# Mutating a minibinder against FlgN

The surface of bacterial FlgN covered by this binder was largely helical, a long stretch of aliphatic and aromatic side chains with charged residues at its edges. The 72-residue minibinder lay across it, mainly through its third helix.

Target sequence: MLSYHLQSALSDLRDLIKITESDVEDIKIANHNPQFDRLKLKEEKLKSFESKKAMIDHEIASLISINPSTELTQLLNEEQHEYLAELKVELQNLRDANKRYAKLVLAVSNLYNTFLERLVPTEMQGYNRVASKDSTILKVRV

Starting binder: MLSEEIIKKLRKLLKEFISPYANEIKKEIKKALKNNDDEDVEFLIEMIEDYIEPFKKHLRVTKKLDKKIFGK

A model of the two together, with the target as the first chain:
Amino acid sequence: MLSYHLQSALSDLRDLIKITESDVEDIKIANHNPQFDRLKLKEEKLKSFESKKAMIDHEIASLISINPSTELTQLLNEEQHEYLAELKVELQNLRDANKRYAKLVLAVSNLYNTFLERLVPTEMQGYNRVASKDSTILKVRV
Amino acid sequence: MLSEEIIKKLRKLLKEFISPYANEIKKEIKKALKNNDDEDVEFLIEMIEDYIEPFKKHLRVTKKLDKKIFGK
Repeated sequence: MLSYHLQSALSDLRDLIKITESDVEDIKIANHNPQFDRLKLKEEKLKSFESKKAMIDHEIASLISINPSTELTQLLNEEQHEYLAELKVELQNLRDANKRYAKLVLAVSNLYNTFLERLVPTEMQGYNRVASKDSTILKVRV
Repeated sequence: MLSEEIIKKLRKLLKEFISPYANEIKKEIKKALKNNDDEDVEFLIEMIEDYIEPFKKHLRVTKKLDKKIFGK
């Protein structure tokens, strides 16, 4: 049913926004672990939203096919129009939050790569360091 | 024992980076300089490599979200 899938997609979208906004705040203060812990949930919510978007697209296409002489705006009830308007707003909010996070993640990754490039001996920069890492994998210290 | 080249690199890194993400790295650089021990530099490199991998995963998820939802 279209109204159910619209409401469910909106819920997933709001969850994605909350997760992404939390990631933005945590990355600003170098709070690693909560970001890493939320990554699996973020992927699950993305997959869930995509599935519901596909169901919504299919149901709208079916409505249009059954009623070819009626405009889509007249095929949807007031509740469905409200959900679509909310989805549009929240999609923009998610896009903005996701762009902020992407910029910060890239900056942090570049910082760490710069540290590595300056610490790794020049003669080893062209080689895979996996073998060296394997020889020190279980190194633990207080 | 640390080479003179490595000591110079470590001291330069302590001076150049001001970021919350550098704080733990700088702490380990100071330890390596104090102990004068190649094993501390190997640990530092491994620690930084461990930090990069989760952020690579986050970057991939962030790009996937952008592409799948917004069509980029």

Structures and outcomes alike were computed rather than measured, with each effect inferred by comparing predicted interfaces. Every candidate was made by mutating the best binder so far, called the template, and was judged against it.

## D40->N and I69->E

With D40->N and I69->E, the binder's predicted hold loosened sharply. In helix 3, D40 had formed a salt bridge with target R141, and I69 had rested against target L46 and F49. No reliable placement emerged. The lost charge pair or a carboxylate on a greasy patch could have been responsible.

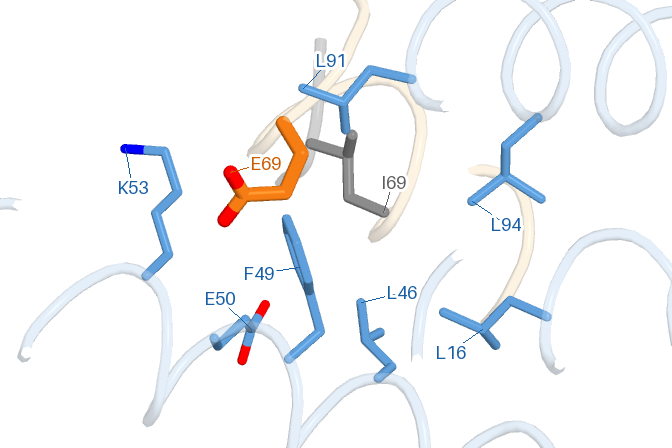
I69->E near target L46, F49 and E50, with the old side chain gray, the new one orange and target residues blue. Throughout, dashed lines are the polar contacts of just the one model drawn; the description keeps to bonds found in a majority of the models.

## L44->R and I69->V

With L44->R and I69->V, the binder was predicted to grip far worse, and its position became uncertain. L44, in helix 3, had touched target L119, a poor partner for charged arginine. Valine also shortened the side chain facing target L46 and F49, so neither mutation could be singled out.

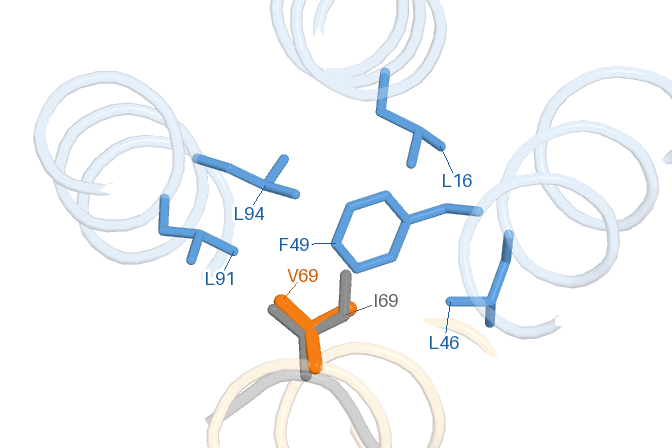
I69->V near target L46, F49 and L94.

## A22->V and D66->H

The A22->V, D66->H variant was predicted to bind much less tightly than the template. A22, in helix 2, had sat against target F115, while D66, in helix 3, only grazed target N98. Branched valine may have crowded alanine's space, but no dependable structure showed this.

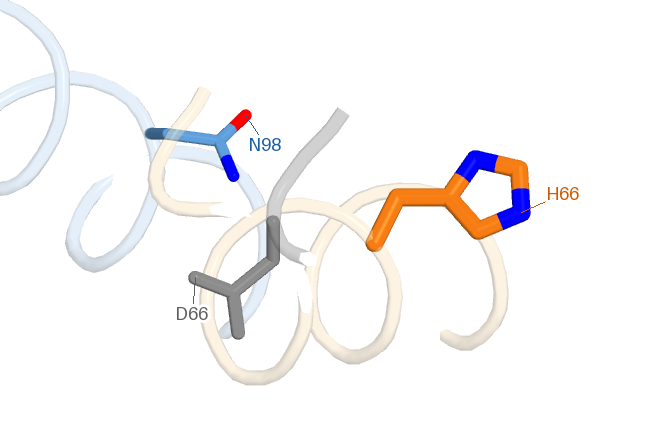
D66->H beside target N98, overlaid on the template's pose.

## Y51->M

With Y51->M, the modelled hold was essentially unchanged. Methionine at this helix 3 position met target Y112 as tyrosine had, suggesting that the contact needed no aromatic ring. Elsewhere, binder F43 left target R141. The template was retained.

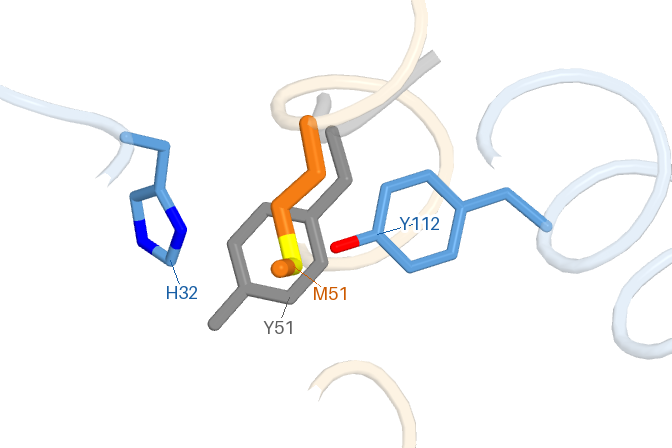
Y51->M near target H32 and Y112.

## F70->L

With F70->L, the binder's predicted grip stayed about the same. Near the end of helix 3, leucine kept phenylalanine's contacts with target L91 and R95, reached L94 and N98, and added a backbone hydrogen bond to R95. The extra contacts brought no clear benefit, and F70 stayed.

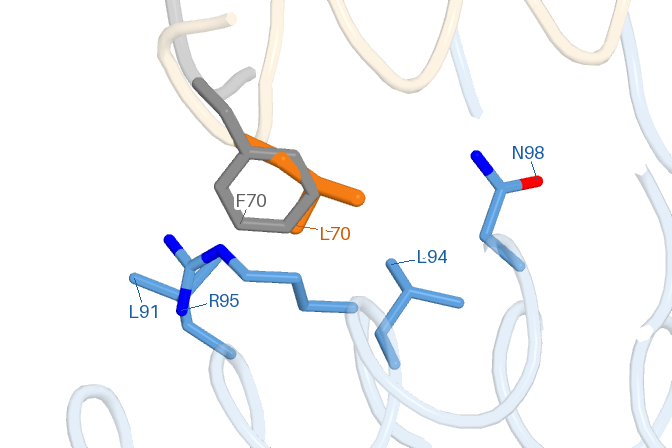
F70->L among target L91, L94, R95 and N98.

## I69->L

The I69->L variant was expected to bind about as tightly as the template. Leucine, equally large and nonpolar, still covered target L46 and F49. Binder F43, V61 and K64 lost touch with target R141, K42 and L46, respectively, at no evident cost. The mutation was not kept.

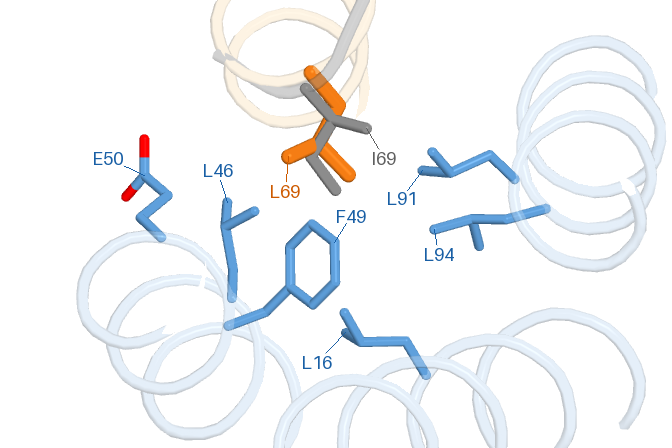
I69->L beside target L46 and F49.

## K64->E and I69->D

With K64->E and I69->D, the computed hold weakened greatly, leaving no trustworthy pose. K64, in helix 3, had touched target L46 and paired with target E43, which glutamate would tend to repel. Aspartate put another charge where I69 had met target L46 and F49. Either could explain the loss.

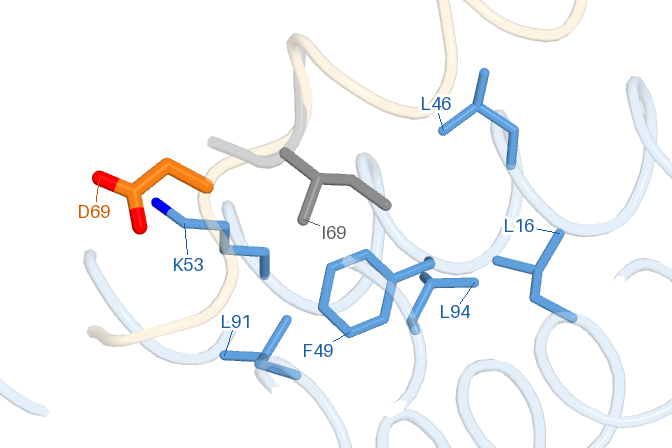
I69->D near target L46 and F49, overlaid on the template's pose.

## E39->Q and F70->L

With E39->Q and F70->L, the binder gripped about as well in the prediction. Position 39, in helix 3, had no lasting target contact as either residue. L70 again added target L94 and N98 to the L91 and R95 contacts. Neither mutation was adopted.

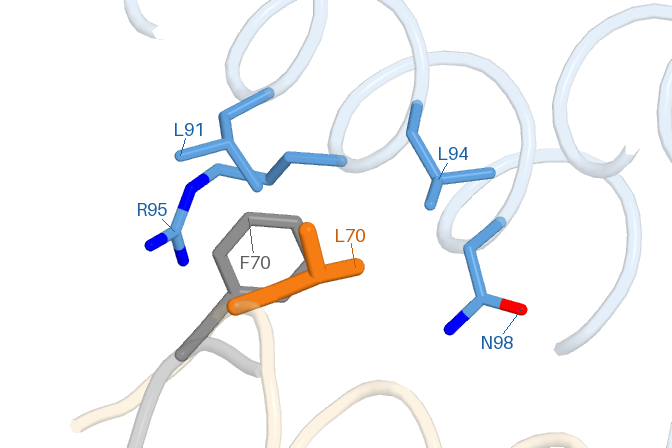
F70->L against target L91, L94, R95 and N98.

## P54->F

The P54->F variant matched the template in predicted affinity, or nearly so. Proline, within helix 3, had touched only target F36, whereas the larger ring also reached Q35 and L39. Binder Y51 gained target F36, and binder F43 lost target R141. This wider coverage did not displace the template.

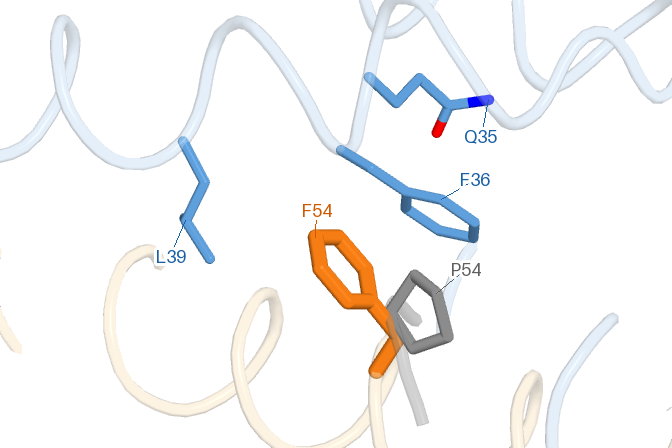
P54->F beside target Q35, F36 and L39.

## A22->L and F43->E

With A22->L and F43->E, the predicted hold fell steeply, and the binder could not be placed with confidence. Leucine added bulk where A22 had met target F115, and glutamate replaced the helix 3 ring lying against target R141. Crowding at 22 was again plausible but unproven.

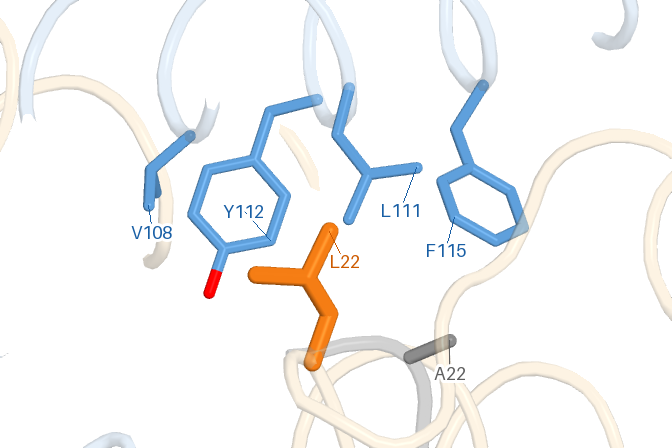
A22->L near target L111, Y112 and F115, overlaid on the template's pose.

## F43->E and H58->P

With F43->E and H58->P, the modelled grip was about the same. E43 on the binder lost phenylalanine's contact with target R141. In mid-helix 3, proline still touched target F36, L39 and Y101, but gave up histidine's hydrogen bonds to Y101 and the Q35 backbone. New contacts may have compensated: binder K57 paired with target E43, and binder L59 reached target L106. The template stayed, but tolerance of F43->E here pointed toward A22->L in the previous loss.

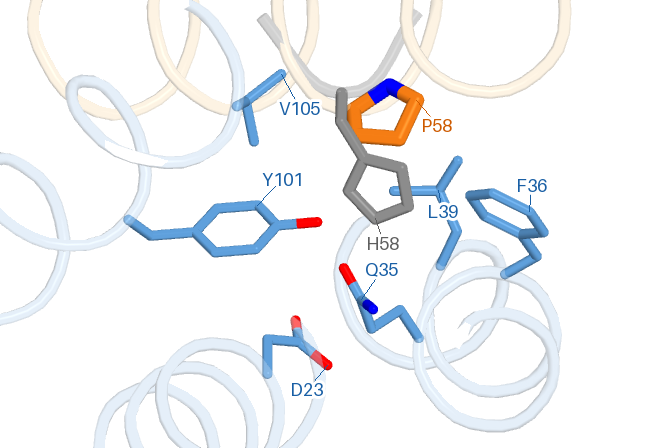
H58->P near target Q35, F36, L39 and Y101.

## A22->I and K31->Y

The A22->I, K31->Y variant was predicted to bind far less tightly, with no reliable pose. Both sites lay in helix 2, where A22 had touched target F115 and K31 had sat near the like-charged target R141. Every larger residue at 22 had now accompanied a heavy loss, suggesting a tight space, although none was tested alone.

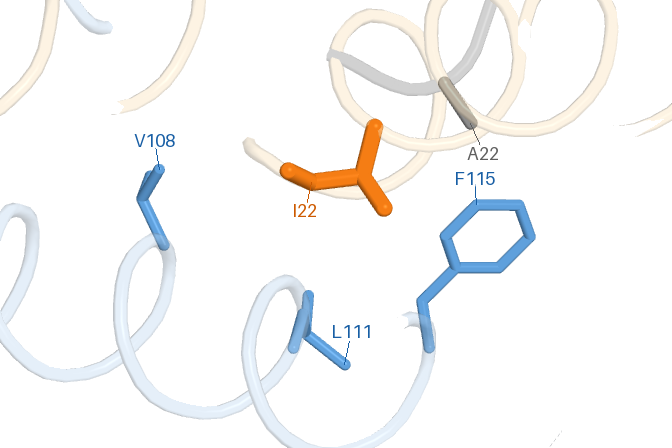
A22->I near target V108, L111 and F115.

## K72->E

With K72->E, the predicted hold tightened. The binder's terminal lysine had placed a positive charge near target R95, and glutamate turned that likely repulsion into a salt bridge. Binder D66 also gained a hydrogen bond to target N98, while binder F43 left target R141. This candidate became the template.

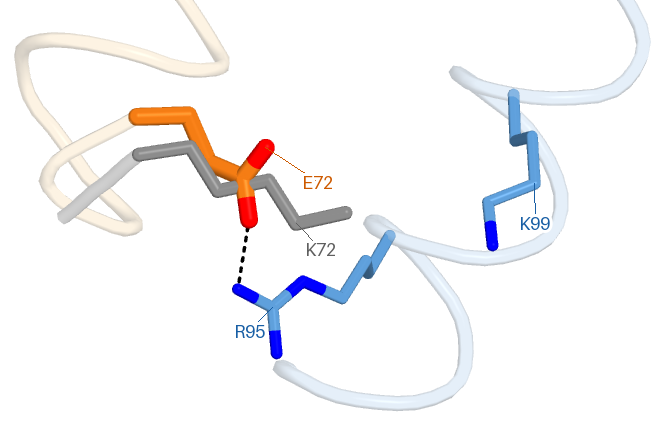
K72->E near target R95 and K99.

## Y21->H and F55->Y

With Y21->H and F55->Y, the binder was predicted to grip better. In helix 2, histidine kept tyrosine's hydrogen bond to the target I27 backbone and its contacts with A30, V108 and Y112. It no longer packed against I27, and a hydrogen bond to Y112 replaced a backbone one.

In helix 3, Y55 preserved phenylalanine's contacts with target I27, H32, F36, V105, V108 and Y112, adding hydrogen bonds to H32 and Q35. Its hydroxyl plausibly suited this polar rim. Elsewhere, binder P20 reached target I29 and binder E24 and Y51 reached target H32, while helix 1 shed some contacts around target R118 and L119. Both mutations were carried forward, their contributions unresolved.

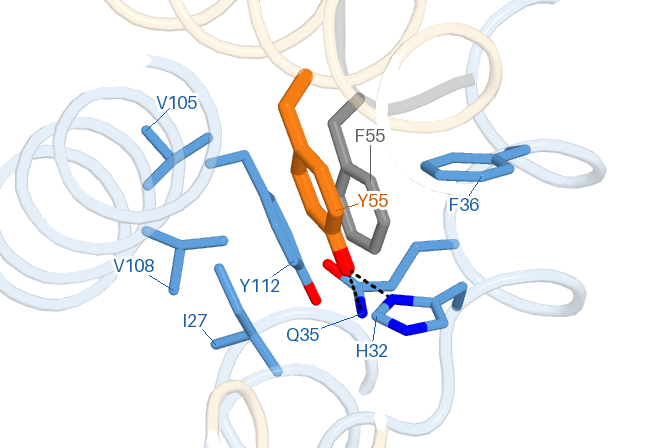
F55->Y among target I27, H32, Q35, F36, V108 and Y112.

## P54->F and T62->N

The P54->F, T62->N variant was predicted to bind more tightly than the template. F54 extended proline's contact with target F36 to H32, Q35 and L138, while binder Y55 lost F36. Further along helix 3, N62 kept threonine's contact with target A102 and backbone hydrogen bond to N98, adding bonds to N98's side chain and backbone, as an amide can. Binder E28 and D40 gained salt bridges with target R141, though binder K31 also approached it.

P54->F alone had made little difference, hinting at a role for asparagine, but that was on an earlier template. Both mutations were kept.

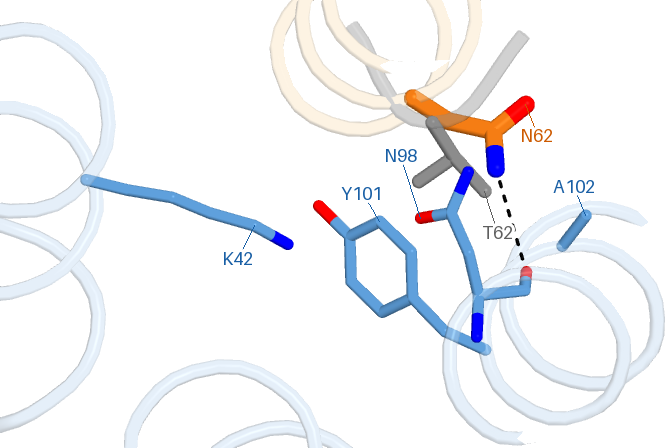
T62->N near target N98, Y101 and A102.

## L59->G

With L59->G, the computed hold loosened drastically, and no dependable pose remained. Leucine had lain against target V105 and L106. Glycine removed that nonpolar side chain and tends to destabilize helices, so lost packing and a weakened helix 3 were both plausible causes.

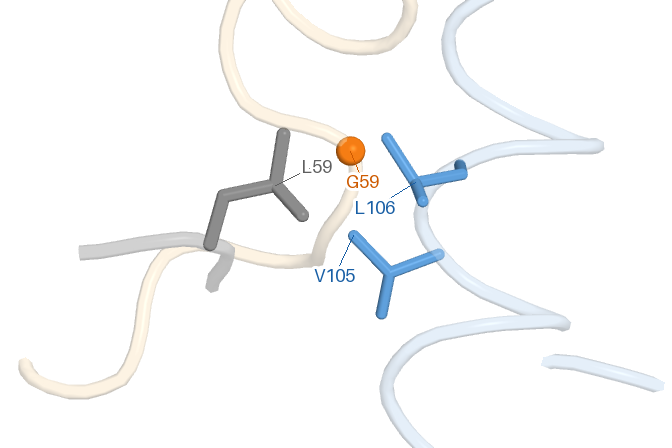
L59->G beside target V105 and L106, overlaid on the template's pose.

## E53->H

With E53->H, the expected grip hardly changed. Neither residue at this helix 3 position engaged the target consistently. Binder Y55 regained target F36, while binder F54 lost target H32 and Q35, and binder E28 lost its salt bridge with target R141. The template was retained.

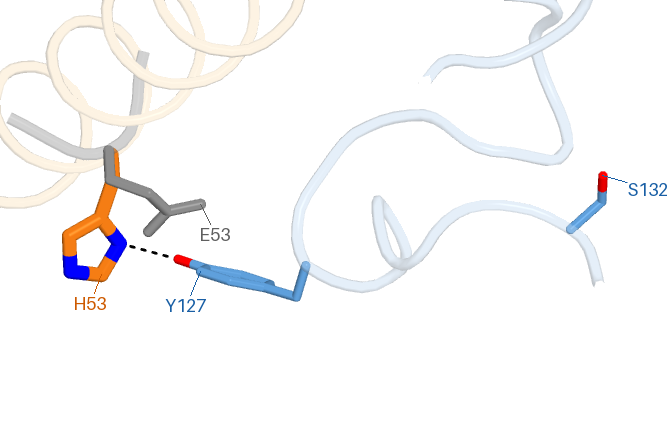
E53->H near target Y127 and S132.

## I69->V and F70->L

The I69->V, F70->L variant was predicted to bind about as tightly as the template. Valine kept target F49 but lost L46. Leucine preserved contacts with target L91, L94 and R95, adding a backbone hydrogen bond to R95. Binder L65 traded target L94 for L16, and binder K68 lost its salt bridge with target E50. Neither mutation was kept. Valine's tolerance here suggested that L44->R drove the earlier loss, though the background differed.

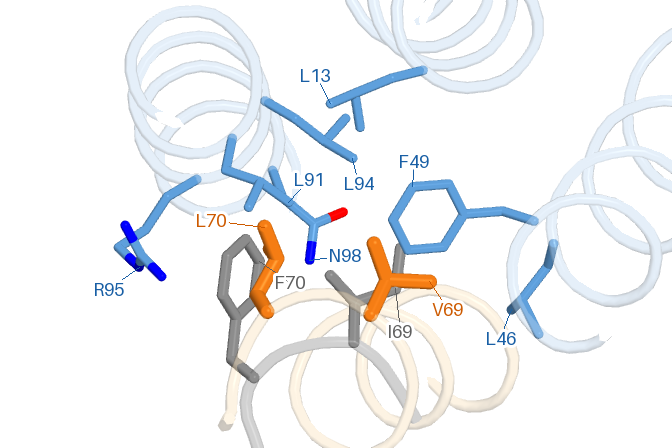
I69->V and F70->L near target L46, F49, L91, L94 and R95.

## The resulting binder

The best design carried Y21->H, P54->F, F55->Y, T62->N and K72->E. It was predicted to bind far better than the starting binder, with a confidently modelled interface.

Final binder: MLSEEIIKKLRKLLKEFISPHANEIKKEIKKALKNNDDEDVEFLIEMIEDYIEFYKKHLRVNKKLDKKIFGE

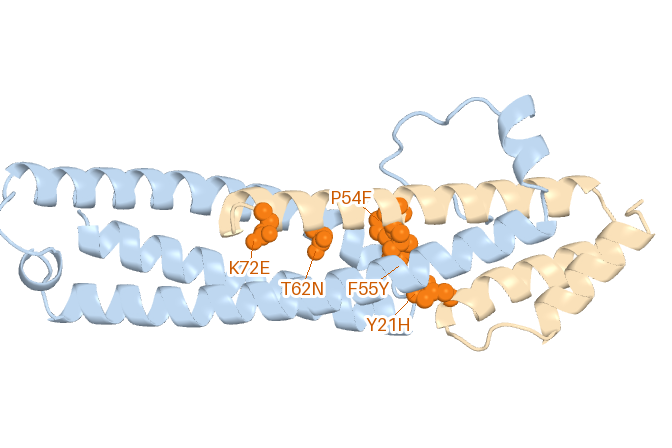
The final complex, with the target pale blue, the binder pale orange and side chains differing from the start as orange spheres.

## What FlgN wants from a binder

The predictions favored a nonpolar core: binder L13, F17, I25, L44, I48 and I52 over the target surface from L111 to L119, L59 on target V105 and L106, and hydrophobic residues at 69 and 70 against target L46, F49 and L91. Binder positions 51, 69 and 70 tolerated other nonpolar side chains without improving.

Around that core, they favored matched polar groups. The clearest was glutamate at binder 72, facing target R95. Histidine at 21 with tyrosine at 55, near target I27, H32 and Y112, helped as a pair, as did phenylalanine at 54 with asparagine at 62, near target F36 and N98.

They disfavored glycine at binder 59 and, on evidence from paired mutations only, residues larger than alanine at 22, arginine at 44 and acids at 69. Added contacts alone did not guarantee tighter predicted binding.